Student: The target is the DNA-binding protein HU-beta from Treponema: MTKHELVAEMSKELGITQKKCGETLNVLLEEIVRTLEIGGKFVQPGFGTFKTAEVKERTGRNPANGKMMLYPQKRKLRFKASDILKDEINE

The starting minibinder is: MSEREEAIALGLALLIYIAAKKSGDMPEEIRERLREIFEEPSPAEAVELAEELMEEYGKKYEDFIEDAAEELVEEELS

Modelled complex:
């Protein structure tokens, strides 16, 4: 799903302009990208963590057509959701 | 709270909302809260909503959020 498609869908679902949706997403994306480019982790307390991981070059069978494919090395985004929003000490 | 913190929280809430809405799990009340915050910005309400959505749906849609964010980030890095 492209950013344009996501923005259009959000606008349709929420009844807000695509401009507002896009501006909001841009702030989030810019912050995530900036943090990851310097090798850090983007941590939002109570929400979760974004980080990068390197995925090594590999070959694998494409499950959609069964053909062997070469998957080049790339950086992949990882996301881990937070467990407890009120911290782990439990109220 | 800053305007930037609000936008980050809203962006995160939007990602979860779309993931849950596509699978039919999202209550109408959450849609209305998101709509209200976009019209009358409130950093505290945006953060509270994002935290509530993460508590309720974050683990269930963790993979969807990862995939959506990865696609969006790859587009920005190009």

Tutor: Every structure and effect on binding here is computed, not measured.

Student: In which direction do the binder swaps L12M and E76L push binding?

Tutor: Upward, by prediction. L76 gives up a salt bridge with target K3 to rest against target L29 and E30, plausibly extending the hydrophobic interface. M12 keeps target L28 and F47 but loses Q44. Neither swap can take sole credit, and both enter the working design.

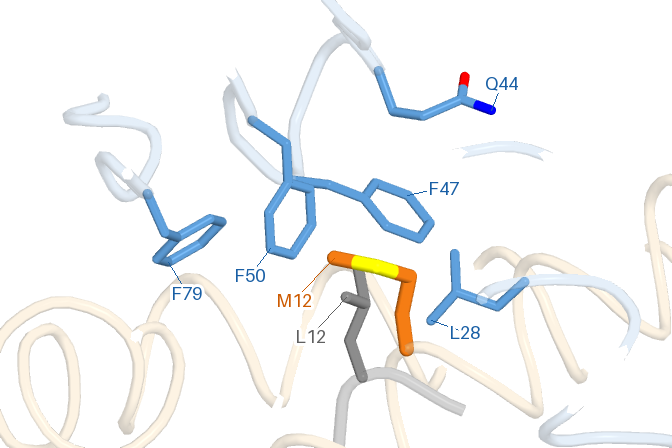
L12M beside target L28, Q44 and F47, with the old side chain gray, the new one orange and target residues blue. Dashes in these pictures mark polar contacts in a single prediction; some don't hold up in repeat predictions, and the text doesn't count them.

Student: Do R4M and L77F favour binding or disfavour it?

Tutor: They strongly disfavour it in the model, which finds no reliable placement for the binder. R4 forms a salt bridge with target E31, and L77 touches target V33. Losing the charge or adding a bulky ring could be responsible.

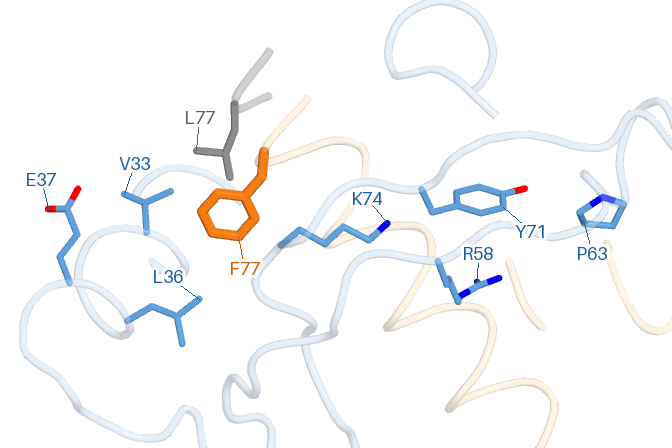
L77F with target residues including V33, L36 and E37.

Student: What would you expect from F38W with A69E?

Tutor: Expect much weaker binding, with no trustworthy bound structure. In the working design, F38 lies against target I16 and K20, and A69 against target F50. Tryptophan may be too large, or glutamate may put a charge against an aromatic surface.

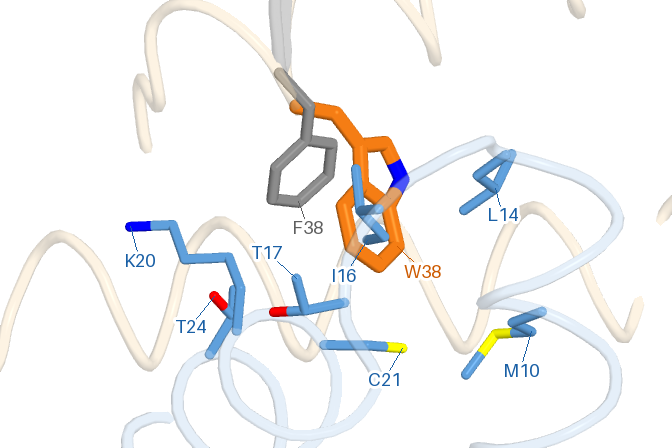
F38W, laid onto the earlier design's pose, near target I16, K20 and T24.

Student: Which way do A9S and L15A move binding?

Tutor: Sharply downward, the model predicts, and the binder's position becomes uncertain. A9 has no consistent partner, whereas L15 meets target F50. Shortening that leucine could leave a hydrophobic gap, though the serine may also matter.

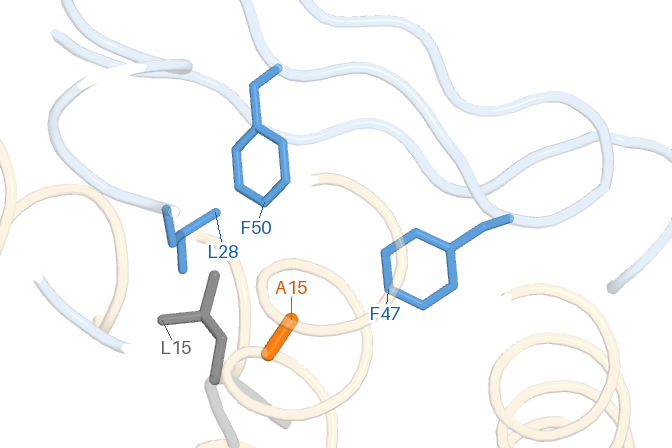
L15A near target L28, F47 and F50.

Student: Is binding helped or hindered by M12L with E39R?

Tutor: Helped, computationally, so both are kept. Leucine returns to position 12, regaining target Q44 while holding L28 and F47. Its branched shape may fit better there. Position 39, in the binder's second helix, has no lasting target contact before or after, but an indirect contribution remains possible.

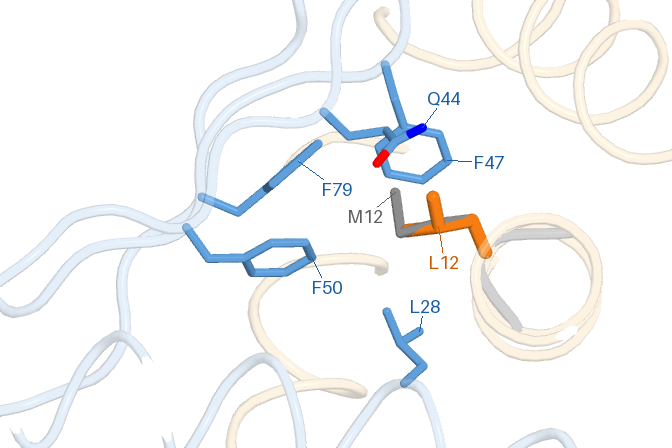
M12L among target L28, Q44 and F47.

Student: What should I expect from L14Y and E51A?

Tutor: Expect far weaker binding; the model cannot settle on a complex. Binder L14 sits against target T24, and binder E51 against target G46. Tyrosine might crowd the first site, while alanine might no longer reach the second.

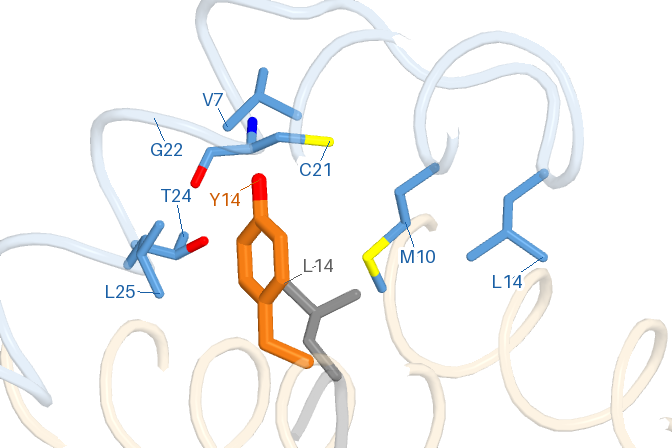
L14Y near target M10, C21, T24 and L25.

Student: In which direction does A7L push binding?

Tutor: Steeply downward, by prediction. Either side chain touches target V27. Nearby, binder L14 gains target L25 while binder I18 loses it, suggesting a shift in the first helix. These contacts don't explain so large a drop, and the working design keeps A7.

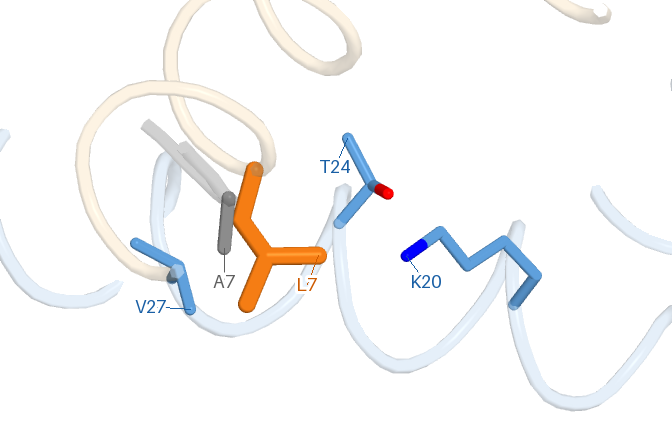
A7L beside target K20, T24 and V27.

Student: Does A9D favour binding or disfavour it?

Tutor: It favours predicted binding, and D9 is carried forward. Where alanine had no steady partner, aspartate hydrogen-bonds to target Q44, whose amide suits a carboxylate. Binder L14 also reaches target M10. These gains apparently outweigh losses elsewhere, including the salt bridge from binder K59 to target D83.

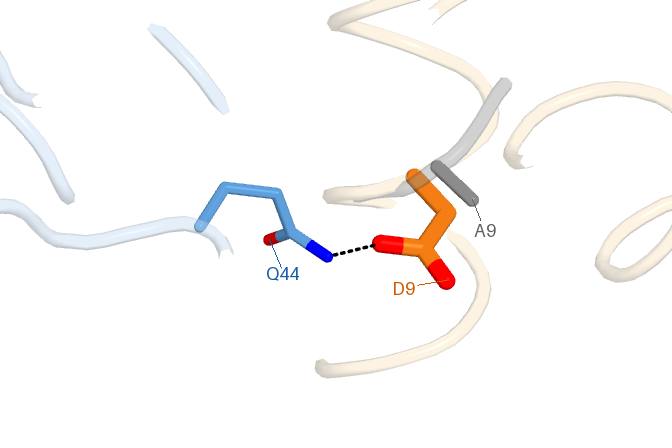
A9D beside target Q44.

Student: What would you expect if L12F and E62T were applied?

Tutor: Expect weaker binding, so neither stays. F12 retains the leucine's contacts with target L28, F42, Q44 and F47 and adds F50, although binder I65 loses that same ring. In the third helix, T62 drops the glutamate's contact with target K80 and its hydrogen bond to the target's A81 backbone. Threonine is probably too short to make that bond, but either swap could cause the decline.

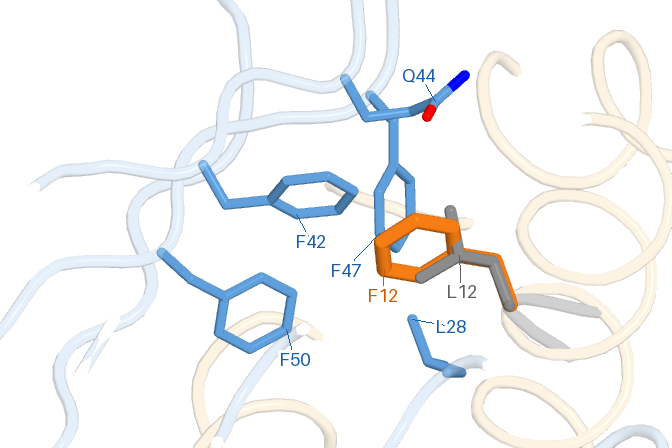
L12F among target L28, F42, Q44, F47 and F50.

Student: Where do L10V and E75K send binding?

Tutor: Far downward in the prediction. V10 sits more firmly against target T24, which leucine only grazed. However, E75 hydrogen-bonds to the backbone of target K3, while K75 merely brushes target T2 and K3. Lysine cannot accept that bond and brings like charges together, making it a plausible cause, though it isn't tried alone.

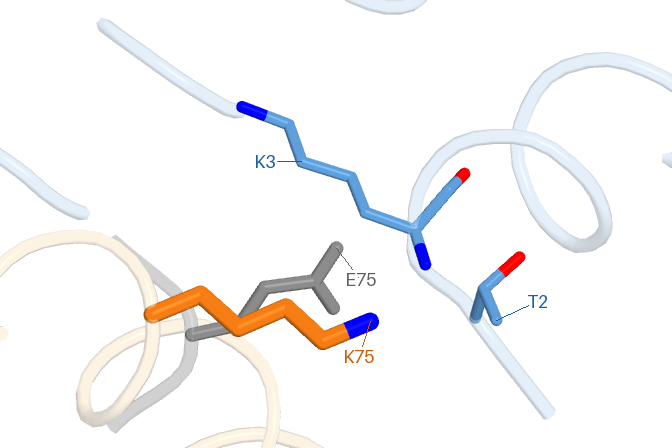
E75K beside target T2 and K3.

Student: Do L15K and E70A work for binding or against it?

Tutor: Heavily against it, according to the model, which yields no convincing complex. Binder L15 nestles against target L28 and F50, an oily site where a charge would be costly to bury. Alanine at 70 also removes the carboxylate that can hydrogen-bond to the backbone of target L77.

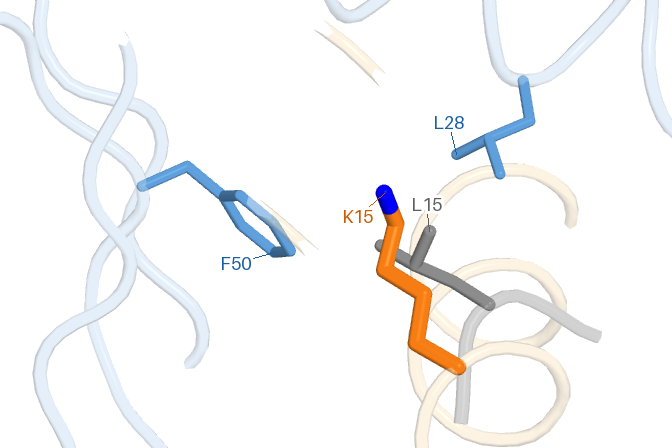
L15K near target L28 and F50.

Student: What do you expect from R4Y with L15F?

Tutor: Expect much weaker binding. Y4 still touches target V27, but replaces the salt bridge to target E31 with a hydrogen bond. F15 keeps target L28 and trades F50 for L29. Smaller, charged and aromatic replacements at 15 all accompany large drops, suggesting that leucine fits particularly well, although each comes with another swap.

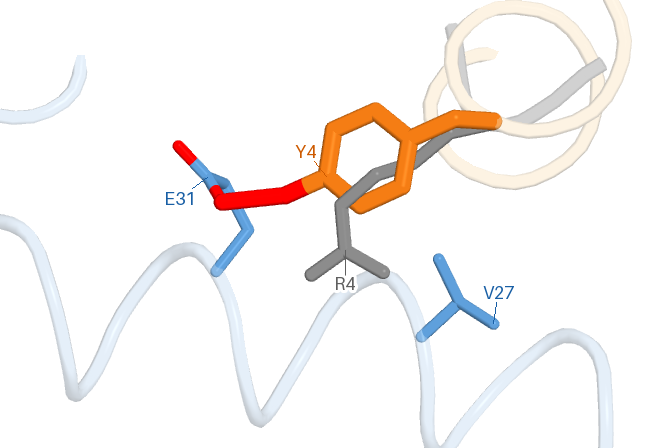
R4Y beside target V27 and E31.

Student: In which direction do A7L and L49K push binding?

Tutor: Upward, the model says, and both join the working design. L7 now touches target T24 as well as V27. Position 49 has no steady target contact as either residue. Elsewhere, binder Y17 gains a hydrogen bond to target E9, and binder K21 reaches target M1 and E9. A7L alone fared badly earlier, so its effect seems to depend on context: K49, the D9 now present, or both may make the difference.

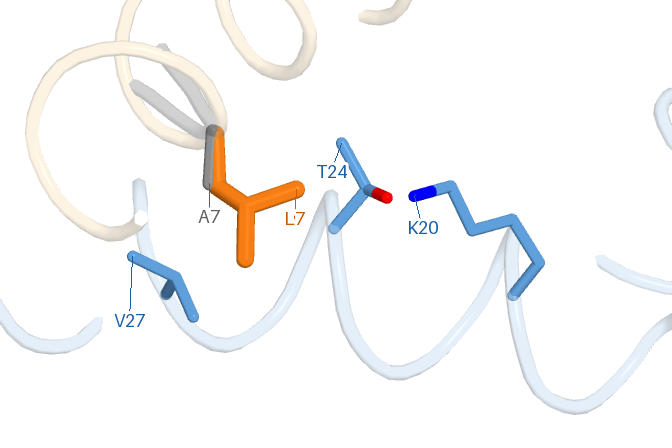
A7L with target K20, T24 and V27.

Student: Do L12E and E62L favour binding or disfavour it?

Tutor: They disfavour it greatly, by prediction. E12 hydrogen-bonds to target Q44, but loses target F42 and F50 and places a charge beside L28 and F47. L62 keeps target F79 and A81, yet loses K80 and the backbone hydrogen bond. Each swap seems to put the opposite chemistry where the old one fitted.

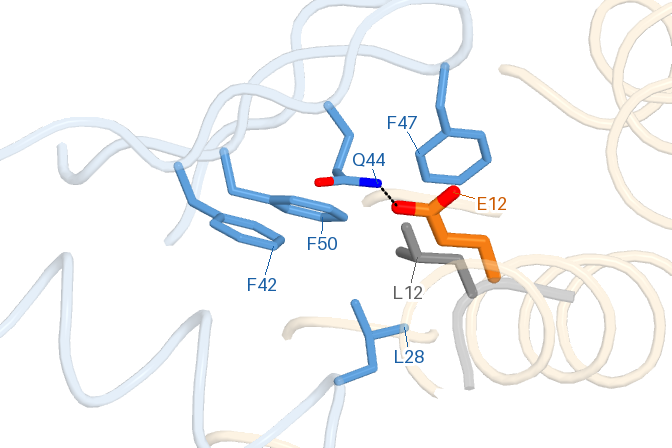
L12E among target L28, F42, Q44, F47 and F50.

Student: What would you expect from L14P?

Tutor: Expect far weaker binding. P14 keeps target M10 and exchanges T24 for L25. Proline lacks the backbone hydrogen that a helix needs, so it probably distorts the first helix. Consistent with that, binder L7, L12 and L15 lose target T24, F42 and F50 respectively. New polar contacts with target E13 apparently cannot compensate.

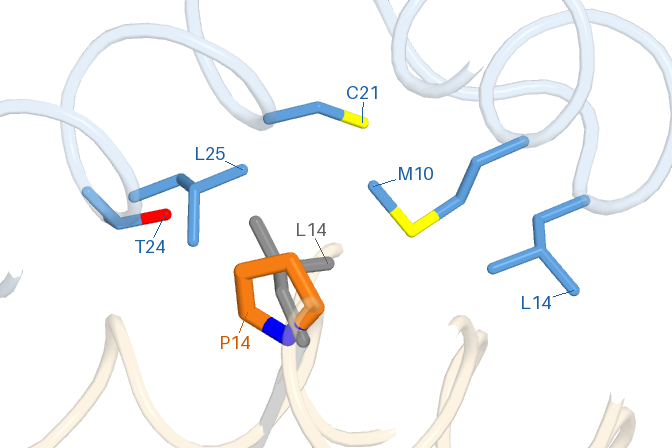
P14 replacing the binder's leucine near target M10, T24 and L25.

Student: Which way do E62T and E66A push binding?

Tutor: Downward, in the model. The glutamates hydrogen-bond to the target backbone at A81 and F79 respectively, and both bonds disappear. T62 still touches target F79 and A81, while A66 retains only target R78. The shorter side chains seem unable to grip the edge of this strand.

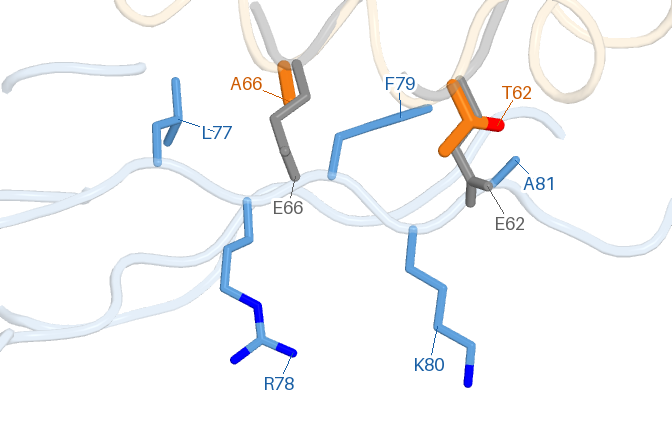
E62T and E66A along target R78, F79, K80 and A81.

Student: Do E62L and I65V help binding or hinder it?

Tutor: They hinder predicted binding severely. L62 again forfeits target K80 and the bond to the A81 backbone. I65 spans target F47, F50 and F79, whereas the smaller valine reaches only F79. Thinner packing against these rings may add to the polar loss, and neither swap is kept.

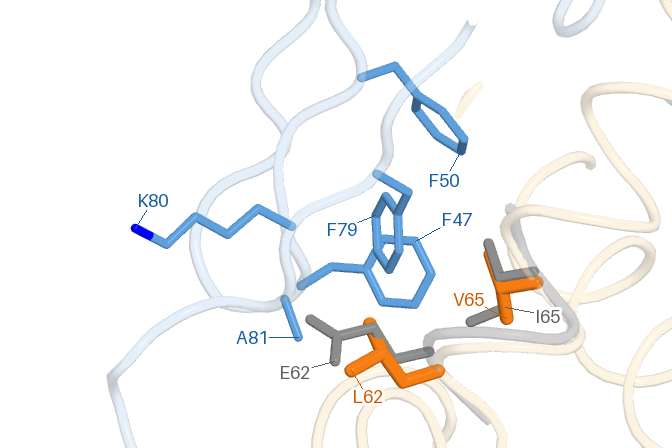
E62L and I65V near target F47, F50, F79 and A81.

Student: Which design comes out best overall?

Tutor: The working design carrying A7L, A9D, E39R, L49K and E76L, with leucine restored at 12. Its predicted binding is far better than the starting design's, and its interface is modelled with confidence.

Its sequence is: MSEREELIDLGLALLIYIAAKKSGDMPEEIRERLREIFREPSPAEAVEKAEELMEEYGKKYEDFIEDAAEELVEELLS

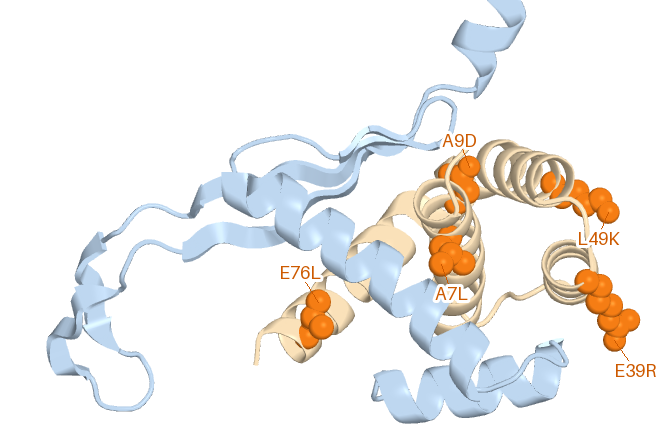
The final complex, with the target pale blue, the binder pale orange and side chains that differ from the start as orange spheres.

Student: What does this target want from a binder?

Tutor: The predictions favour closely fitted aliphatic side chains on the hydrophobic surface formed by target L28, F42, F47, F50 and F79. Binder L12, L15 and I65 supply these, with a small A69 alongside. Binder L14 and F38 cover the region around target M10, I16 and T24, while binder L76 and L77 cover target L29 and V33. Leucine at 7 is favoured only in some contexts.

Around that packing, they favour polar partners: binder D9 for target Q44, binder R4 for target E31, and glutamates at binder 62, 66 and 75 for the target backbone at A81, F79 and K3.

They disfavour proline in the first helix, charges on the hydrophobic surface, shrinking or enlarging well-fitted side chains, and removing those glutamates. Most swaps come in pairs, so the evidence for individual positions is tentative, with A9D the clearest single predicted gain.